# Editing a nanobody against the small subunit of 3-isopropylmalate dehydratase

The target was the small subunit of bacterial 3-isopropylmalate dehydratase, an enzyme of leucine biosynthesis. The binder was a 117-residue nanobody, numbered here sequentially along its chain, as is the target.

Target sequence: MSGVYEGRAWIFGDHVSTDQILPGAYLDRPMEEVGAYAMAGLDPSFAMRVRPGDLVVAGLNFGCGSSREAAVMALKQVGVAAVVARSFGRIFFRNAINNGFPAAIVPETSGIRQEDRLRLDIAARTLTNLRTGEALPLRSLTGTSLEILKAGGIVPYTLRRLERSR

Starting nanobody: QVQLQESGGGLVQPGGSLRLSCAASGSISRFNRMGWYRQAPGKQRELVAAIFSHGTTNYADSVKGRFTISRDNAKNTVYLQMNSLKPEDTAVYYCTAYSYSTLTEYWGQGTQVTVSS

Here is the predicted structure of the unmutated complex.
Amino acid sequence: MSGVYEGRAWIFGDHVSTDQILPGAYLDRPMEEVGAYAMAGLDPSFAMRVRPGDLVVAGLNFGCGSSREAAVMALKQVGVAAVVARSFGRIFFRNAINNGFPAAIVPETSGIRQEDRLRLDIAARTLTNLRTGEALPLRSLTGTSLEILKAGGIVPYTLRRLERSR
Amino acid sequence: QVQLQESGGGLVQPGGSLRLSCAASGSISRFNRMGWYRQAPGKQRELVAAIFSHGTTNYADSVKGRFTISRDNAKNTVYLQMNSLKPEDTAVYYCTAYSYSTLTEYWGQGTQVTVSS
Repeated sequence: MSGVYEGRAWIFGDHVSTDQILPGAYLDRPMEEVGAYAMAGLDPSFAMRVRPGDLVVAGLNFGCGSSREAAVMALKQVGVAAVVARSFGRIFFRNAINNGFPAAIVPETSGIRQEDRLRLDIAARTLTNLRTGEALPLRSLTGTSLEILKAGGIVPYTLRRLERSR
Repeated sequence: QVQLQESGGGLVQPGGSLRLSCAASGSISRFNRMGWYRQAPGKQRELVAAIFSHGTTNYADSVKGRFTISRDNAKNTVYLQMNSLKPEDTAVYYCTAYSYSTLTEYWGQGTQVTVSS
């Protein structure tokens, strides 16, 4: 986990639900294969066209709806490096961090265009649009959530703490 | 370490056919997505076709109905059958494989396809 992510932007709107990220029709698929259906509720071609390292960019309340950890796994598997949004559904955010997947909150996303190259630097706490040179501050990934993310998720984070207590 | 080796490229007249092969140095059952990209001179690399481990396929609009991607797990090989070839299909064709478990993508060296009278 380098803490620096760079790739093309995939633009989605507000209130992207967990069912849009990974439709319920695919929940019976093996967990190791759900990446093939990432974003299929909005763009059936996404999983084929996304490149490892690309970023999903959204507005308000990304990952709203019911708890669906598989939605996070689908995005991670297909090669999405991070989701950048104005806000996240609370359960989705927790599931993302617990699985070592960056969910980055920024003040606005309206200036980012489809195919823009973005650089997310968690240590510098910035999202930079390489087309415009503009940088936005991160408003998430601090404190315990950052430590869990840096460990690669809740399981490696917990194991690390148990090793220290011995 | 996985190596991908493309073969089957060449010169063909418009309307002709070619079959590209992509042989992997190990089992392809470990890859969740395999596919073909192409890059024409002066153009960006573009997706041509992809096949997922569960058999689902997808194609670029420009090749739908003319190209077919398939795989043979026993031979650790992915194929691209290219029919009704057009001069616009002239490009270097690259095989790619991606594993969800390791989040690692592999690329072949490429094979040239030239469609010309």

The site combined helical residues (G35–Y37, A47–R49 and K76–V78) with loop residues (E32, E33, S45, V50–P52 and G79). At the start, the nanobody's CDR1 and CDR2 lay against the target around A47 and M48, its CDR3 reached from target E33 across Q77 to P52, and framework residues met target R49 and R51.

All structures and outcomes here were computed, and none was measured. Each variant was made from the running best and compared with it.

## F52Y + Y100I

With F52Y + Y100I, predicted affinity fell. In CDR2, F52 had packed on target A36, A47 and M48, whereas the tyrosine lay against E33, G35 and A36 in a shifted pose. In CDR3, Y100 had touched target E33, G35 and Q77 and hydrogen-bonded to the A36 backbone. Isoleucine, with no polar side-chain group, only packed on K76 and Q77. Binder R33 and Y98 also lost their hydrogen bonds to the target backbone.

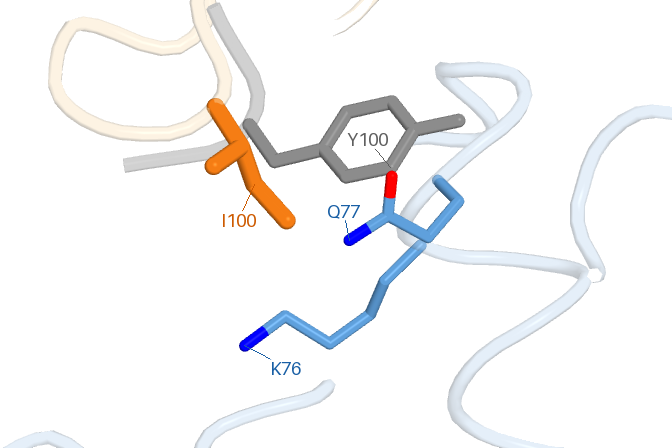
Y100I by target K76 and Q77, with the old binder laid onto the new pose (old side chain gray, new orange, target blue). The close-ups each come from a single predicted structure, whose polar contacts are dashed; the text goes by what most predictions agree on, which may be fewer bonds.

## Y100E + E105L

Under Y100E + E105L, the modelled interaction was strongly disfavoured, and no reliable pose emerged. In CDR3, E105 had formed a salt bridge with target R51 and packed on P52, and leucine cannot supply that charge. Glutamate at 100 would also bring acid near target E33. Either change could have contributed.

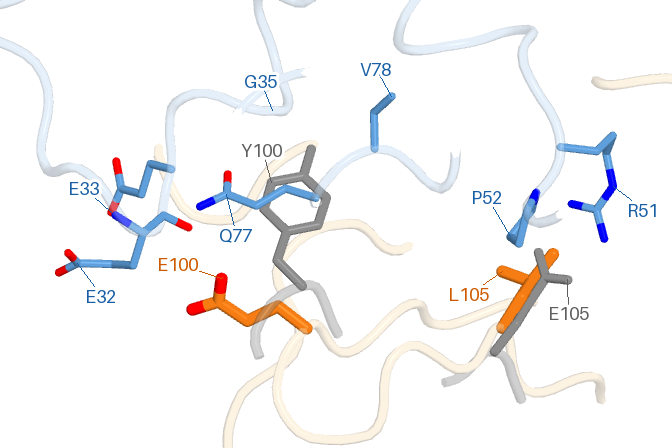
Y100E + E105L laid onto the earlier pose, with target E33, R51, P52 and Q77.

## Y59L + Y98L

Y59L + Y98L made little difference to predicted complex formation and was not kept. Position 59, in CDR2, had no stable contact either way. In CDR3, Y98 had packed on target P52 and V78 and hydrogen-bonded to the Q77 backbone. Leucine retained only P52, suggesting that hydrophobic packing there could suffice.

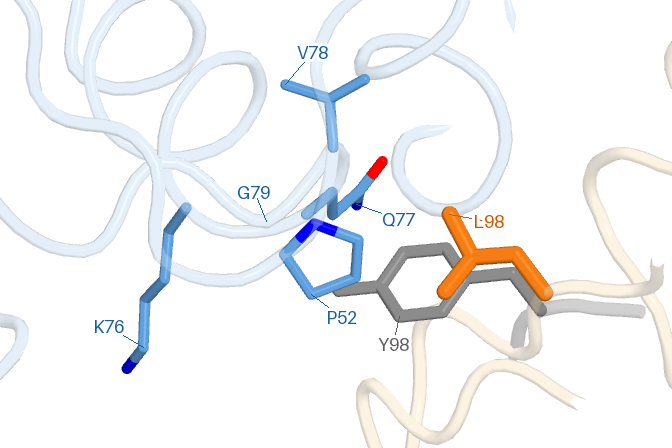
Y98L beside target P52, Q77 and V78.

## R33I + Y98F

R33I + Y98F greatly weakened predicted binding and left the pose uncertain. In CDR1, R33 had hydrogen-bonded to the backbone of target A47, which an isoleucine side chain cannot do. Y98F removed only a hydroxyl. Since leucine had been tolerated at 98, the loss of arginine was the likelier cause.

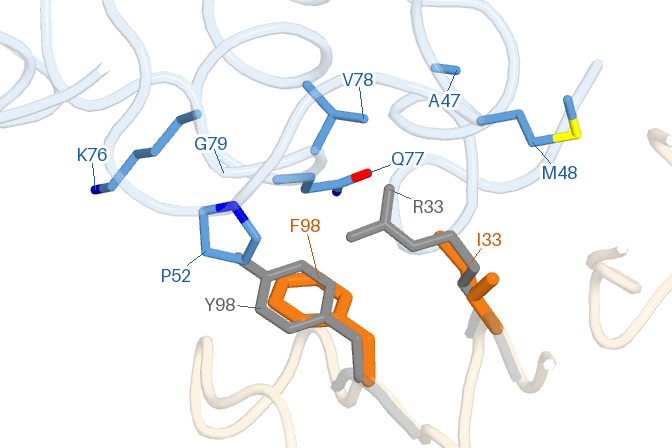
R33I + Y98F laid onto the earlier pose, with target A47, P52 and Q77.

## N32D + N58L

In the case of N32D + N58L, expected affinity decreased. In CDR2, leucine extended the packing of N58 from target M48 to S45 and R49. In CDR1, N32 had grazed target E32 and E33, and aspartate remained near E32, where charge repulsion was plausible. Binder Y37, in the framework, also lost its hydrogen bond and packing with target R51.

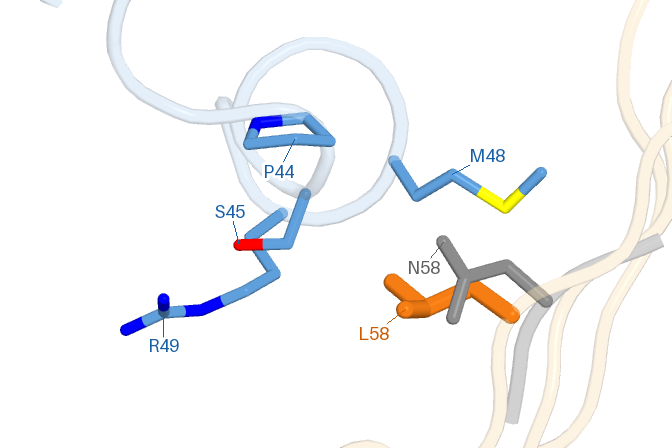
N58L beside target S45, M48 and R49.

## R33P + A50Q

When the binder carried R33P + A50Q, predicted affinity fell sharply, with no dependable pose. Proline removed the arginine that had bonded to the target A47 backbone and could constrain CDR1. A50, in CDR2, had only brushed target M48, and a glutamine there may have been too bulky.

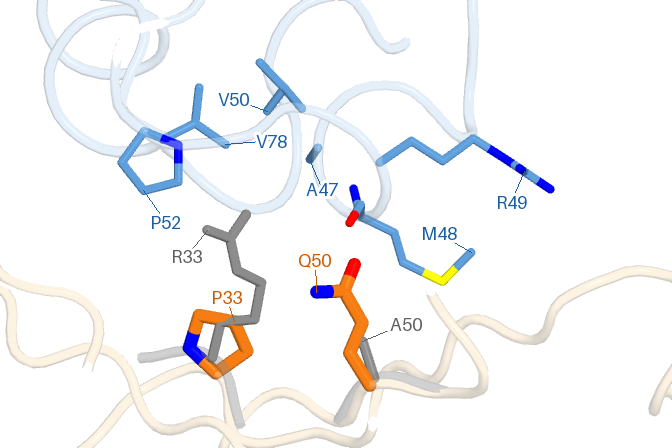
R33P + A50Q laid onto the earlier pose, with target A47, M48 and R49.

## Y98Q + L103N

Under Y98Q + L103N, the computed interaction was much less favourable. Q98 still touched target P52 and hydrogen-bonded to the backbone of Q77, and now of V78 too. In CDR3, L103 had packed on target K76 and Q77, which asparagine merely skimmed, and binder Y37 lost target R51. Added hydrogen bonding apparently did not repay the lost packing.

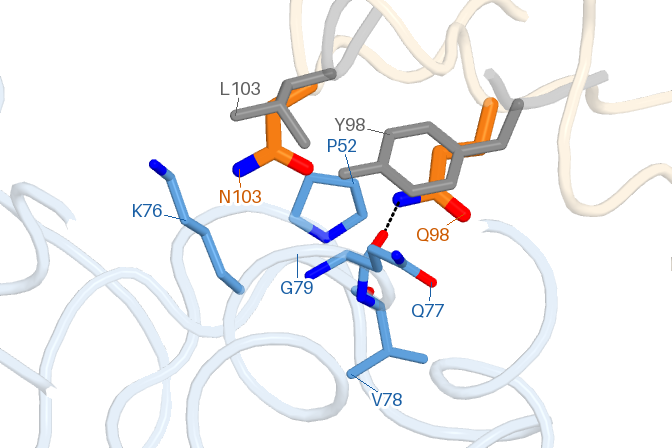
Y98Q + L103N with target P52, K76, Q77 and V78.

## N58D + E105A

N58D + E105A brought a large loss in predicted complex formation, and the binder could not be placed with confidence. Alanine removed the charge that paired with target R51, while aspartate put a charge where N58 had packed on the nonpolar target M48. As with E105L, losing the salt bridge was a plausible cause.

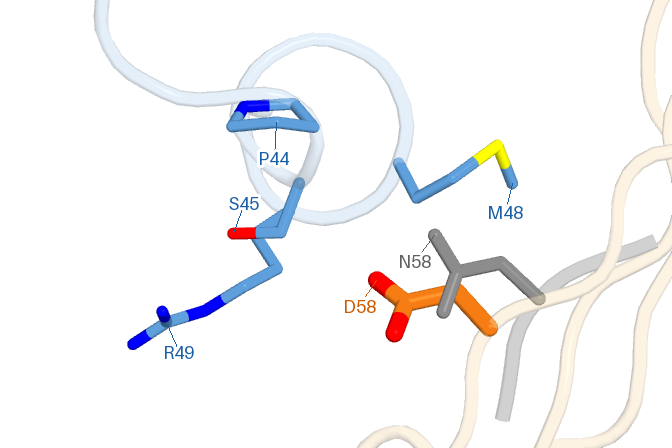
N58D with target S45, M48 and R49.

## S53L + N58L

S53L + N58L left predicted binding about as it was and was not kept. Position 53, in CDR2, made no lasting contact with either side chain. L58 kept target M48 and added R49. Leucine was thus tolerated at 58, which pointed towards N32D as the earlier liability.

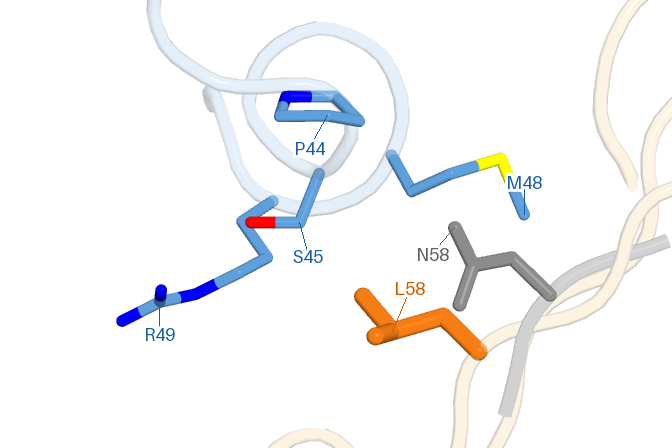
N58L against target M48 and R49.

## Y59G + Y98G

In the case of Y59G + Y98G, expected affinity dropped steeply. G98 gave up the tyrosine's contacts with target Q77 and V78 and hardly reached P52. G59 grazed target M48, the pose moved, and binder Y37 came off target R51. Compared with leucines, glycines probably left too little packing and too much flexibility.

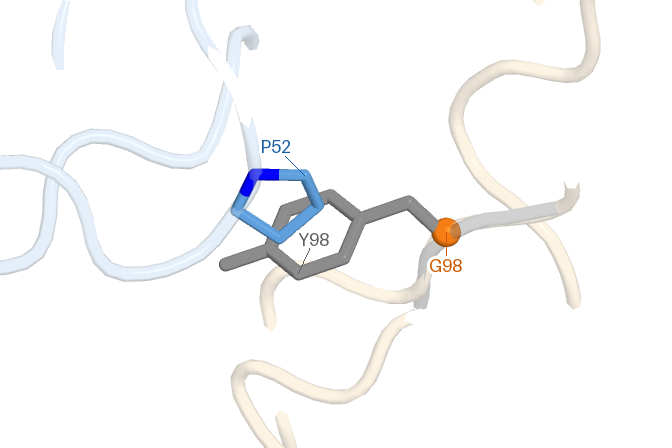
Y98G near target P52, with the old binder laid onto the new pose.

## F52Y + Y98V

With F52Y + Y98V, predicted affinity fell a long way, and no trustworthy pose remained. Valine may have been too short to cover target P52 as tyrosine and leucine had. F52Y added a hydroxyl to a ring that had sat against nonpolar target A36, A47 and M48, so it too was suspect.

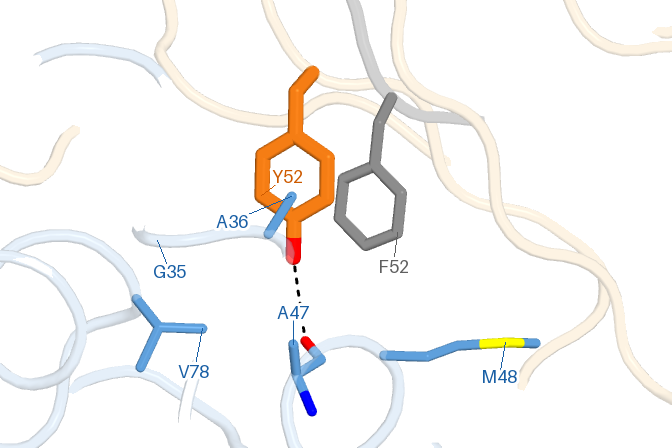
F52Y with target A36, A47 and M48.

## H54Y + E105F

Under H54Y + E105F, the modelled interaction was heavily disfavoured and the pose unresolved. H54, in CDR2, had made only glancing contact with target A36 and Y37. E105F again removed the salt bridge to target R51, the likelier explanation given the other replacements at 105.

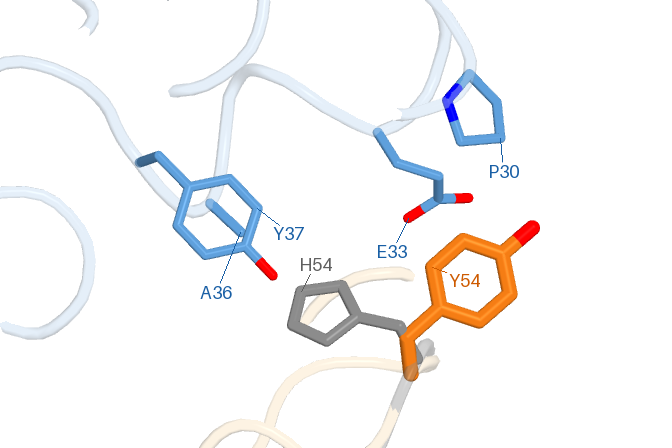
H54Y near target E33, A36 and Y37.

## N32D + R33E

N32D + R33E meant a large loss in predicted complex formation, without a credible pose. Glutamate cannot donate the hydrogen bond that R33 had made to the target A47 backbone. Together, the edits also made CDR1 more acidic beside target E32 and E33, which probably compounded the problem.

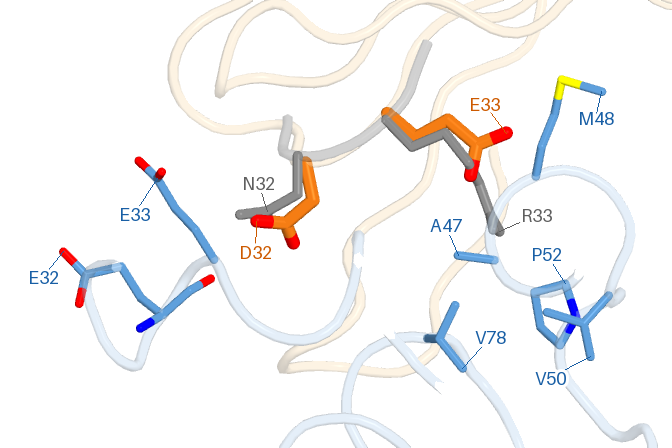
N32D + R33E laid onto the earlier pose, with target E32, E33 and A47.

## N58Y + L103R

N58Y + L103R strengthened predicted binding and became the running best. Where asparagine had touched only target M48, Y58 spread across S45, M48 and R49, and binder T56 also reached M48. R103 kept packing on target K76 but lost Q77, and binder Y37 lost its hydrogen bond to target R51. A broad ring lying on methionine and arginine was an attractive explanation, although neither edit was tested alone.

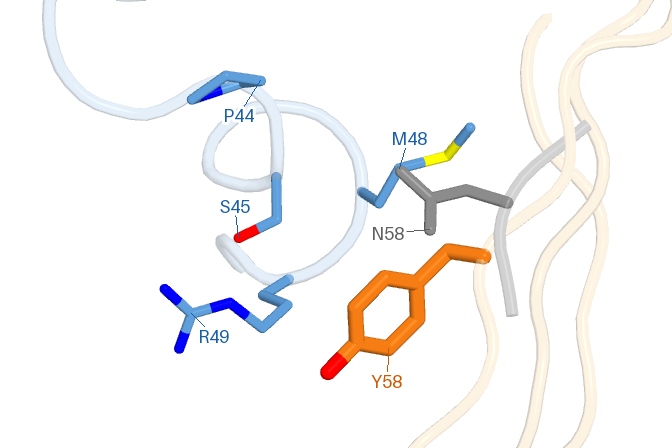
N58Y with target S45, M48 and R49.

## F52M + Y100T

In the case of F52M + Y100T, expected affinity stayed about level, and the variant was not kept. Methionine retained target A36 and M48 but lost A47. In the running best, Y100 had covered target E33, G35, A36, Q77 and V78. Threonine kept G35 and Q77 and traded the A36 backbone hydrogen bond for one to E32, which may have offset its smaller size.

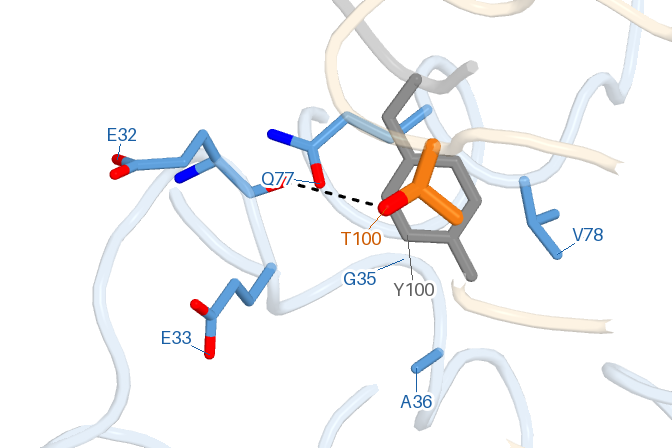
Y100T with target E32, G35, A36 and Q77.

## F52N + S53R

When the binder carried F52N + S53R, predicted affinity rose sharply, and this became the running best. N52 kept only target M48, giving up A36 and A47. R53, like serine, made no persistent contact, and binder T56 lost target M48. These contacts did not explain the gain. Extra positive charge might have suited the acidic target E32 and E33, but that was conjecture.

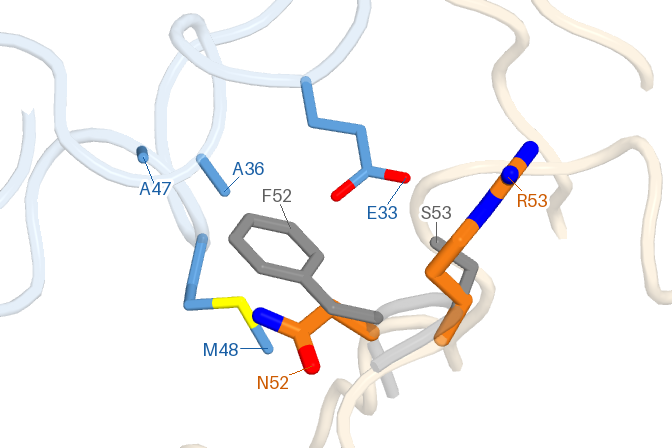
F52N + S53R with target E33, A36, A47 and M48.

## I51F + Y100N

Under I51F + Y100N, the computed interaction was less favourable. Position 51, in CDR2, only brushed target M48 before and after. N100 kept just target Q77 and, unlike threonine, did not replace the lost A36 backbone hydrogen bond. That may have explained the decline, though the bulkier F51 could also have disturbed the binder.

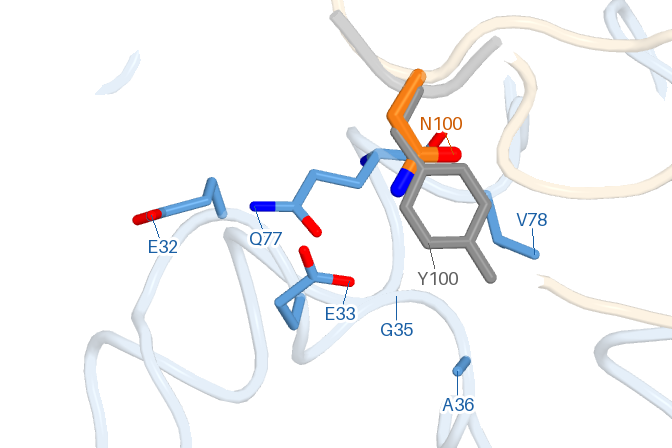
Y100N with target G35, A36, Q77 and V78.

## H54K + Y58F

H54K + Y58F made little difference to predicted complex formation and was not kept. F58 packed on target S45, M48 and R49 just as tyrosine had, suggesting that the hydroxyl was dispensable. H54 had grazed target E33 and Y37, whereas lysine sat near the like charge of target R29.

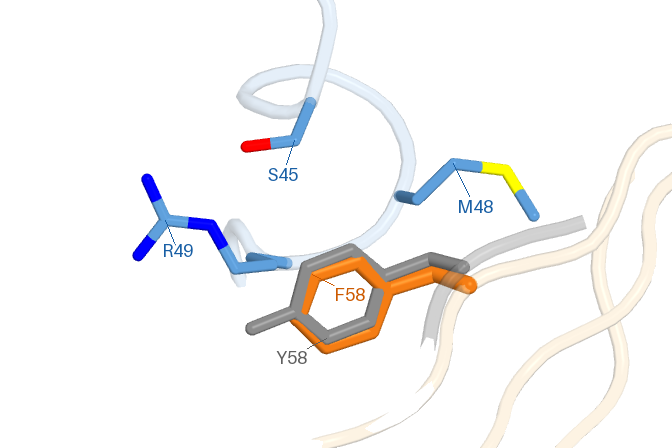
Y58F against target S45, M48 and R49.

## The resulting design

The best design overall carried F52N + S53R + N58Y + L103R. It had a confidently modelled interface and was predicted to bind far better than the start.

Final nanobody: QVQLQESGGGLVQPGGSLRLSCAASGSISRFNRMGWYRQAPGKQRELVAAINRHGTTYYADSVKGRFTISRDNAKNTVYLQMNSLKPEDTAVYYCTAYSYSTRTEYWGQGTQVTVSS

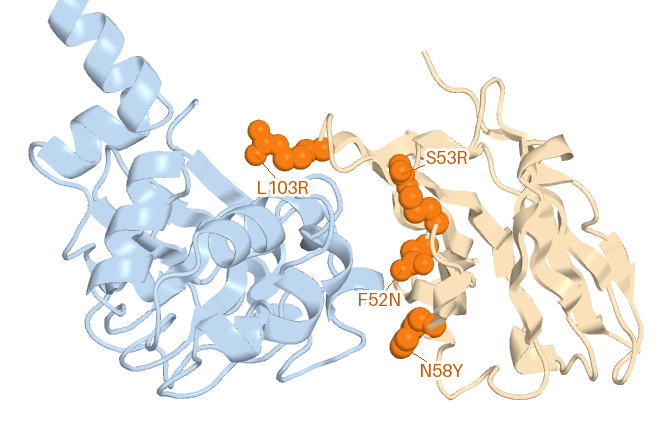
The final complex, with the target pale blue, the binder pale orange and side chains that differ from the start as orange spheres.

## What this target wants from a binder

The predictions favoured keeping binder R33, hydrogen-bonded in the final model to the backbone of target A47 and V50, and binder E105, paired with target R51. Every variant that replaced either lost a reliable pose, although each carried a second edit. Binder framework residues Y37 and W107 packed on target R51, and L47 on R49.

Around these anchors, the predictions favoured an aromatic ring at binder 58, over target S45, M48 and R49, and a sizeable hydrophobic side chain at 98, tyrosine or leucine, on target P52. Position 100 did best with a residue that both packed and hydrogen-bonded to the target backbone, as tyrosine and threonine did. N52 and R53 were favoured as a pair, for unclear reasons. At 103, long side chains fared well, though R103 ended near the like charge of target K76.

The predictions argued against acidic residues in CDR1 near target E32 and E33, small or polar replacements at binder 98, and tyrosine at binder 52, with the caveat that all these edits came in pairs.